Recognition of bacterial single-stranded DNA-binding protein by a minibinder

A tryptophan sits on a strand of bacterial single-stranded DNA-binding protein, offering a partner both a broad aromatic face and a hydrogen-bond donor. The site around it mixes charged, polar and hydrophobic side chains. Here a helical minibinder of 68 residues is edited against that site, and each design is compared with the template, the best design up to that point. No experiment stands behind the structures or the binding outcomes; all are computed predictions.

Target sequence: MSRSLNKVTLIGNLGADPEIRTTPNGSKVAQFSLATGRQWTSASGEKQEKTEWHKCVAWNAKGRGTGLADVIERYVKKGDKLYVEGEIQYRQYEDKDKQTRYVTEINVREILLLGGGKGGDGGFESARPAKAASGKGGDAGFSDFPEAMDGDDDLPF

Starting binder sequence: GPEEGESEEAAYMRLMLEFFLGTLRQFVAKPDLKTFKDYAEQMYPEEDLPDWADEEYKKLLAELEAKQ

Structure prediction before any mutation:
């Protein structure tokens, strides 16, 4: 049997404030777009730049205390620098012609607030408190990983 | 695995598109046409939007262009 790994890490800046909503089933969700950049010099000596926008989605744990979407709502805003760790997910939707389209999202598992280095005492020092502050939420600690995923079979379902 | 009804998946994607449009409104409020277009093209190419979102996108673009 094989295990798989789905992990992405990014350091980038927010180009806009996060969007926050509560879904009909009561779950709070935050979405933000993290910008990462590449710079290079063209053959003619001109500086070139490309920005990649990463669609990041973070959910609160249902029925628990402070969650990841709450942290983002309170402490994360346009211009902030973040470390983001999460999983790549592919979603489907229908366009106006009823054709199936695919979009790539990053399901956020952890953030670290990197913009607090200005000596301001505001905000989270580290998003590791999201693991500690979640009150032993499912995203905390190695022991919270399902041991069934270490079995002799494929991923548990 | 978990089963999601089609209505739940559609509701999820409507929410994500509303997030997309909300972000675009921020680029209209503090006008930034270049960022608006670059962001929109990377997030959801216009041809990929359902009618309701496409209509709102076009309104926002027109409003932003009028501010130039």
């Amino acid at each position: 049997m094989s295990r798989s790994l789905n992990k992405v890490t990014l350091i980038g800046n927010l180009g806009a404030d996060p969007e926050i909503r509560t879904t009909p089933n009561g779950s709070k969700v935050a979405q933000f777009s993290l910008a990462t950049g590449r710079q290079w010099t063209s053959a003619s000596g001109e500086k070139q730049e490309k920005t990649e926008w990463h669609k990041c989605v973070a959910w609160n744990a249902k029925g628990r205390g402070t969650g990841l979407a709450d942290v983002i709502e309170r402490y994360v805003k346009k211009g902030d620098k973040l470390y983001v760790e999460g999983e790549i997910q592919y979603r489907q939707y229908e366009d106006k012609d009823k054709q199936t389209r695919y979009v790539t999202e990053i399901n956020v598992r952890e953030i670290l607030l990197l913009g607090g280095g200005k000596g301001g005492d505001g905000g989270f020092e580290s998003a590791r408190p999201a693991k500690a502050a979640s009150g032993k939420g499912g995203d905390a600690g190695f022991s919270d990983f399902p041991e069934a995923m270490d079995g002799d079979d494929d991923l548990p379902f | 695995g978990p089963e999601e009804g089609e209505s739940e998946e559609a509701a999820y994607m409507r929410l994500m598109l509303e997030f997309f449009l909300g972000t675009l409104r921020q680029f209209v409020a503090k006008p930034d046409l270049k960022t608006f277009k670059d962001y929109a093209e990377q997030m959801y190419p216009e041809e990929d939007l359902p009618d309701w979102a496409d209509e709102e996108y076009k309104k926002l673009l027109a409003e932003l262009e009028a501010k130039q």

In the starting model, the binder's second helix lies against that tryptophan, target W53. Its first helix runs from target W59 and R91 past R21 to the loop at G15 to D17, while binder D48 and D51 reach target R101 and K96, respectively.

Variant F19M is predicted to be strongly affinity-enhancing. On the binder's first helix, the phenylalanine rests against target E19, I20, R21, V29 and Q31, and methionine keeps all but I20. Binder E18 loses its salt bridge to target R21, but binder M13 now reaches target R91 and V103, and binder L15 reaches target W59. A flexible side chain may let the helix settle better than a rigid ring does. This design becomes the template.

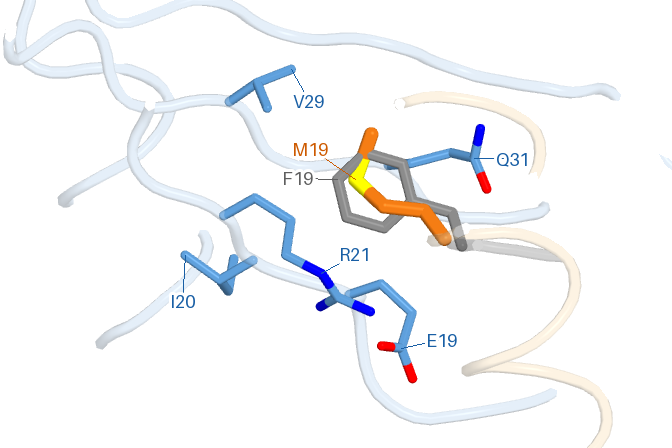
F19M beside target E19, I20, R21, V29 and Q31, with the old side chain gray, the new one orange and target residues blue. These views use one predicted model apiece and draw its polar contacts as dashes; the text follows the consensus of the predictions, so the two can differ.

After L15W and Y44W, predicted binding deteriorates sharply. Binder L15 lies against target R21 and W59, whereas its replacement touches R21 and V29. At binder loop position 44, tryptophan keeps the tyrosine's contacts with target K55, Y93 and V103. The binder shifts, separating its M16 from target V57 and its M19 from target V29. The added bulk probably displaces it, though either edit could be responsible.

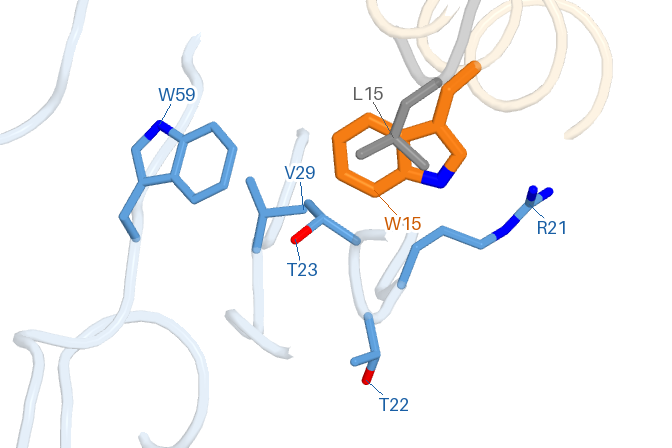
L15W with target R21, T23, V29 and W59.

Next to the template, the design with P50L and D51W is predicted to bind far worse. In the template, binder loop residue P50 leans on target Y93, and binder D51, in the third helix, meets target K96. The edited binder cannot be placed reliably, so its contacts are unknown. Losing proline's rigidity while adding a large ring next door may disturb the entry to that helix.

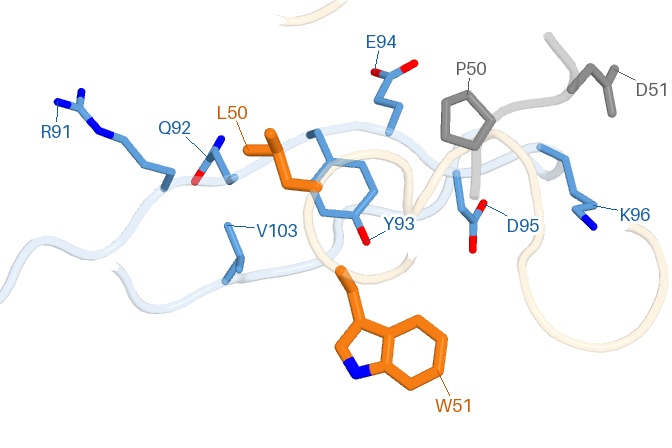
P50L and D51W, superimposed on the template's pose, near target Y93, D95 and K96.

Carrying Q26H and L49D, the binder is severely impaired in modelled binding. Its Q26, on the first helix, touches target A16 and D17 and hydrogen-bonds to the D17 backbone and to E19. Binder loop residue L49 pairs backbone to backbone with target K96. No dependable arrangement emerges for the variant. Histidine may fail to reproduce glutamine's bonding geometry, or aspartate may unsettle an already acidic loop.

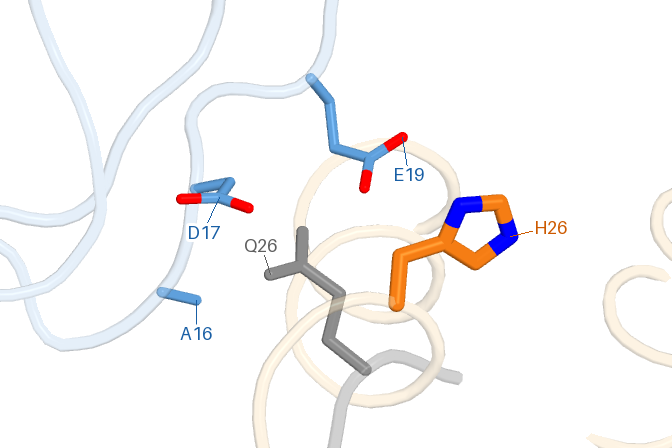
Q26H, overlaid on the template's pose, with target A16, D17 and E19.

In the design with Q26K and F27G, predicted recognition of the target is much poorer. The edits remove the binder's glutamine amide and the neighbouring ring that covers target G15 and A16, and the resulting placement is uncertain. Lysine might seem suited to acidic target D17 and E19, but it cannot accept hydrogen bonds, and glycine both gives up packing surface and tends to weaken helices.

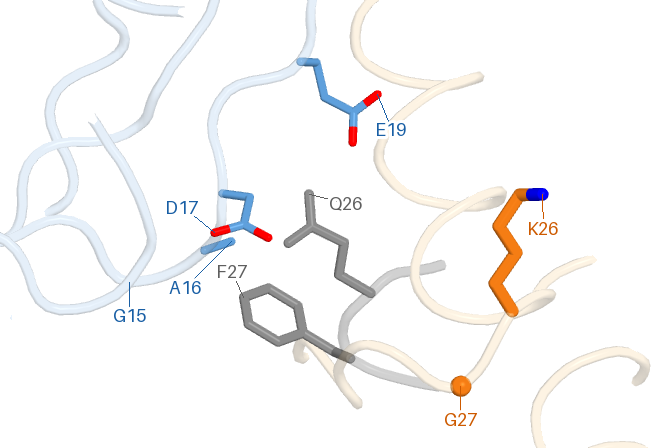
Q26K and F27G, laid over the template's pose, beside target G15, A16, D17 and E19.

The computed outcome of Y12R with G22N is a large loss of binding. Binder Y12, on the first helix, nestles against target W59, R91 and E105, hydrogen-bonding to the last. Arginine forms a salt bridge with E105 but leaves W59 and brings positive charge close to R91. Binder M13 and L15 also lose the contacts gained with F19M. Binder G22 only grazes target E19 and R21, whereas asparagine hydrogen-bonds to E19. Repulsion and lost packing plausibly outweigh the new polar bonds.

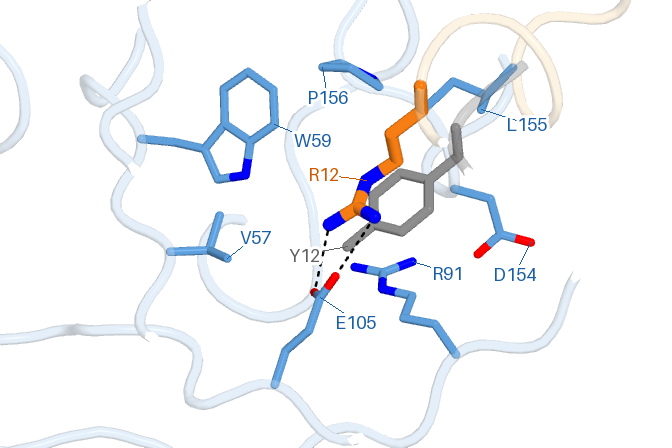
Y12R among target V57, W59, R91 and E105.

The variant with Q26Y and D51Q is predicted to be strongly affinity-lowering. Tyrosine stays against target A16 and D17 and extends to K78, but lacks the glutamine's hydrogen bonds to D17 and E19. At binder position 51, contact with target K96 dwindles. The missing bonds are a likely cause, consistent with the other replacements of binder Q26, although none is tested alone.

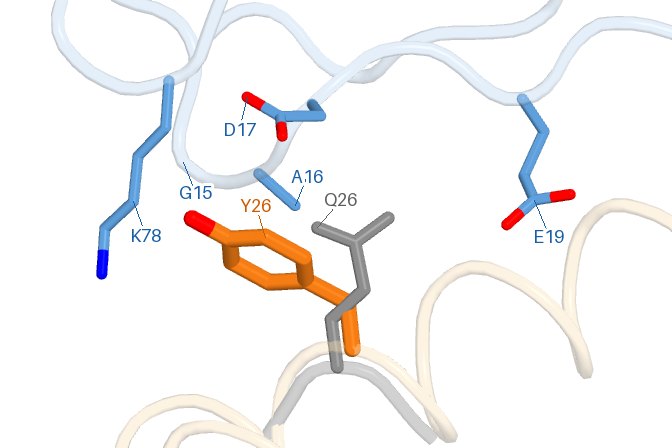
Q26Y with target A16, D17, E19 and K78.

After D38S and Y39L, predicted binding improves. Both lie on the binder's second helix. Aspartate hardly reaches target W53, whereas serine hydrogen-bonds to it. Leucine keeps the tyrosine's packing against W53 while giving up its contact and hydrogen bond with target S33. Binder M19 also gains target I20 and A30. A better fit around the tryptophan may explain the gain, and both edits pass into the template.

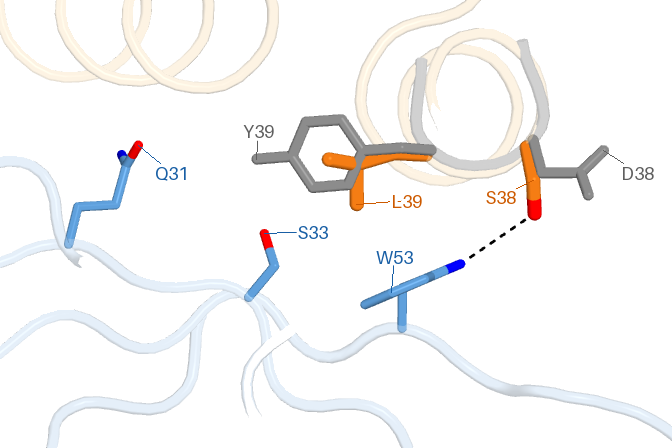
D38S and Y39L beside target Q31, S33 and W53.

Next to this template, the design with L15I and M16K is expected to bind far worse. Isoleucine retains the leucine's contact with target R21 and adds P24. Binder M16 lies against target V57 and bonds through its backbone to target Q31. Lysine abandons both for a salt bridge with target E105, close to the like charge of R91, and binder Y12 loses its hold on E105. As with Y12R, a cation near R91 may cost more than it earns.

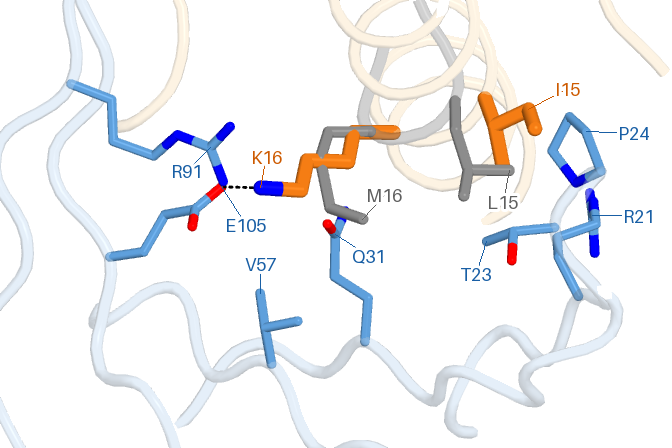
L15I and M16K with target R21, P24, Q31, V57, R91 and E105.

Carrying M13W and G22K, the binder is greatly impaired in predicted binding. In the template, binder M13 fits against target R91, Y93 and V103, while binder G22 just brushes target E19. The variant has no trustworthy placement, so contacts cannot explain the result. Tryptophan may be too large for the methionine's niche, or lysine may crowd the space that glycine leaves open.

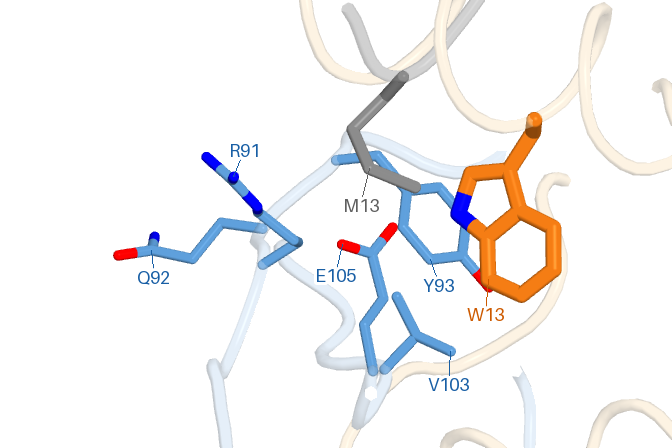
M13W, superimposed on the template's pose, near target R91, Y93 and V103.

In the design with M43Q and D51E, modelled recognition is better. Binder M43, on the second helix, rests against target W53, H54 and K55. Glutamine stays against K55 and hydrogen-bonds to it, to target S33 and to the W53 backbone. Glutamate at binder position 51 largely withdraws from target K96, but binder E46 gains a backbone hydrogen bond there, and binder Y12 and F27 pick up target F157 and G15, respectively. The amide seems to satisfy polar groups that methionine merely covers, although the edits are not tested separately. Both join the template.

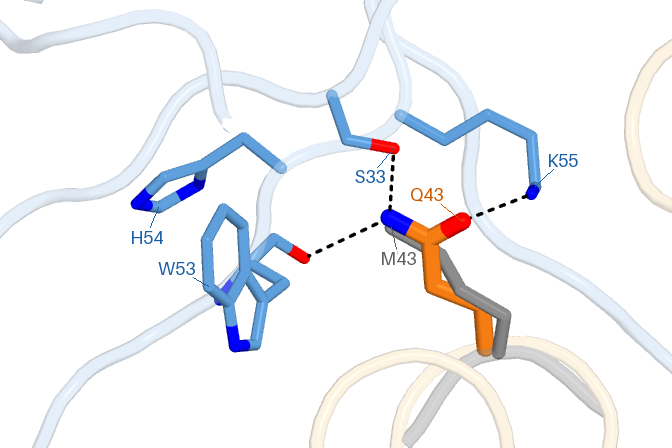
M43Q with target S33, W53, H54 and K55.

The predicted outcome of E8K is no real change in binding. On the binder's first helix, the glutamate touches target L155, whereas lysine touches F157 and forms a salt bridge with D152, all in the target's acidic tail. Elsewhere, the salt bridge from binder D54 to target K96 disappears. These changes may cancel, or the tail may be too mobile to matter much. The template keeps E8.

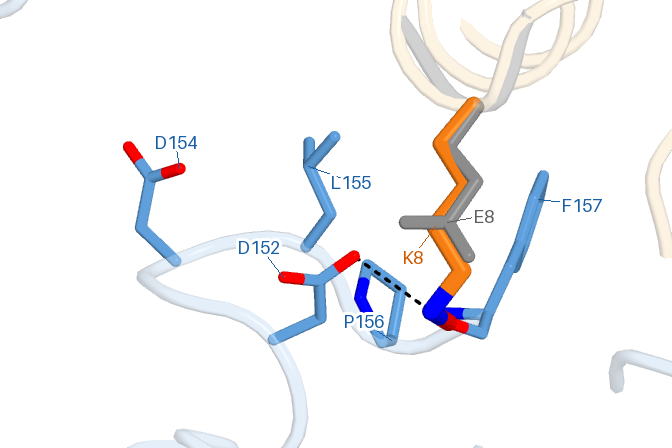
E8K beside target D152, L155 and F157.

The variant with Y12E and S38Q is computed to be affinity-preserving. Glutamate gives up the tyrosine's contacts with target E105 and F157 but remains against W59 and R91, forming a salt bridge with the latter. Glutamine at binder position 38 hydrogen-bonds to target W53, as serine does. The contrast with Y12R suggests that the neighbourhood of R91 accepts negative charge more readily than positive. Neither edit is retained.

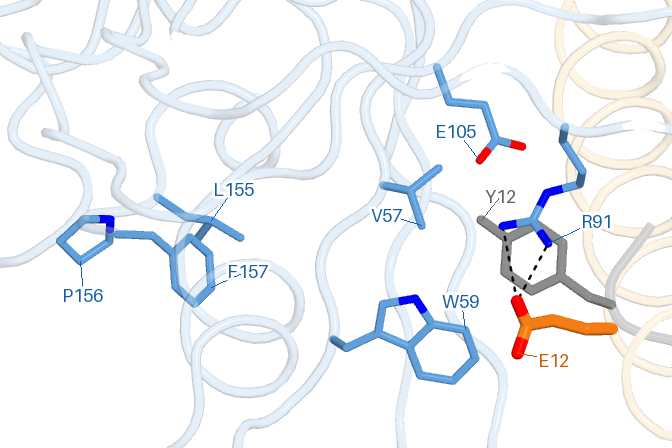
Y12E among target W59, R91, E105 and F157.

After M19V and Q42N, modelled binding deteriorates greatly. Valine keeps the methionine's contacts with target E19, R21 and Q31 but misses V29. Binder Q42, on the second helix, hydrogen-bonds to the backbone of target T51 and W53, whereas asparagine bonds only to W53. Binder M16 and F20 also lose their backbone bonds to target Q31, and M16 leaves target V57. Both edits shorten a side chain, so insufficient reach at either position is a reasonable explanation.

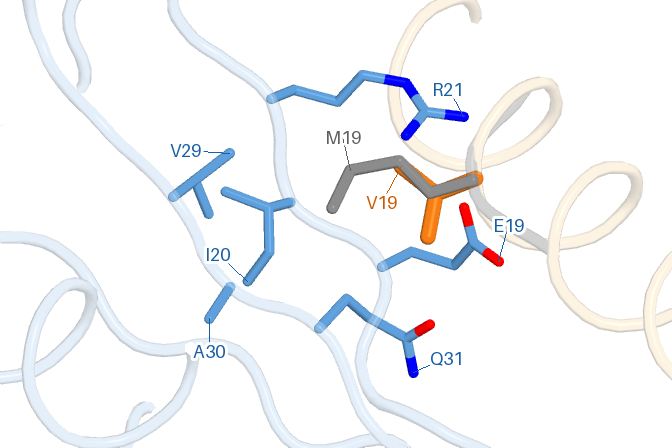
M19V with target E19, R21, V29 and Q31.

Next to the template, the M16S design is predicted to bind about equally well. Serine loses the methionine's packing against target V57, keeps the backbone bond to Q31, and adds side-chain hydrogen bonds to target Q31 and K55. Binder Y44 also gains a bond to K55, while those from binder F20 to target Q31 and from binder Q43 to target W53 lapse. Gains and losses appear to balance, and the template keeps M16.

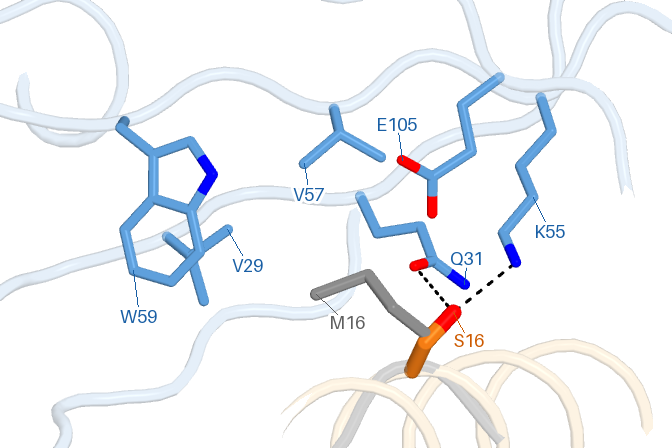
M16S beside target Q31, K55 and V57.

Carrying G22H and Y44F, the binder is heavily impaired in computed binding. Binder G22 scarcely meets target E19 in the template, and binder Y44 lies across target K55, Y93 and V103. The variant cannot be positioned with confidence, leaving the cause open. Phenylalanine removes only a hydroxyl, whereas histidine adds a whole ring. Every design that replaces G22 fares much worse, which hints at a need for space there, but each also carries another edit.

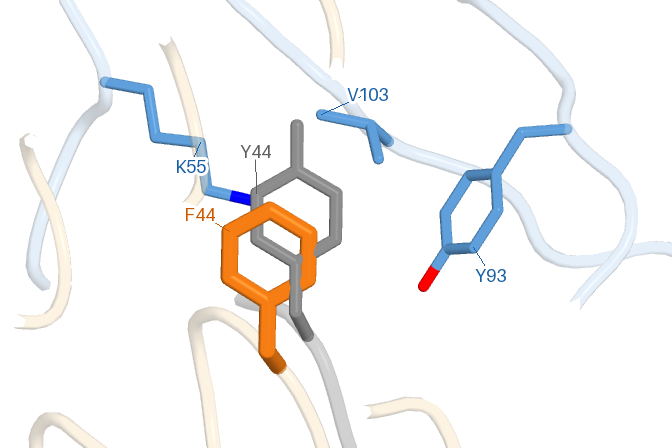
Y44F, overlaid on the template's pose, with target K55, Y93 and V103.

The best design overall carries F19M, D38S, Y39L, M43Q and D51E. It is predicted to bind far better than the starting binder, and its interface is modelled with confidence.

Final binder sequence: GPEEGESEEAAYMRLMLEMFLGTLRQFVAKPDLKTFKSLAEQQYPEEDLPEWADEEYKKLLAELEAKQ

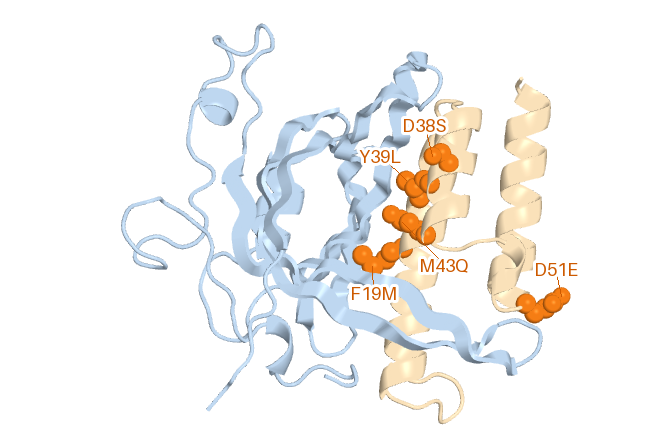
The final complex, with the target pale blue, the binder pale orange and side chains that differ from the start as orange spheres.

On the binder's first helix, the predictions favor long, flexible hydrophobic side chains: most clearly M19 against target R21, V29 and Q31, and probably M13 against target R91, Y93 and V103. They also favor keeping binder Q26 for its hydrogen bonds to target D17 and E19, with the ring of binder F27 beside it. Around target W53, the preferred binder combination is a hydrogen-bonding side chain at 38, leucine at 39, and glutamines at 42 and 43 that reach the target's backbone. Binder Y44 and P50 are best left against target Y93.

There is more latitude at binder positions 8, 12 and 16, which accept lysine, glutamate and serine, respectively, with little predicted change. The predictions disfavor positive charge at binder positions 12 and 16 near target R91, tryptophan at 13, 15, 44 or 51, shorter side chains at 19 and 42, and replacement of G22. Because these cautions come from paired edits, they apply most firmly to the combinations tried.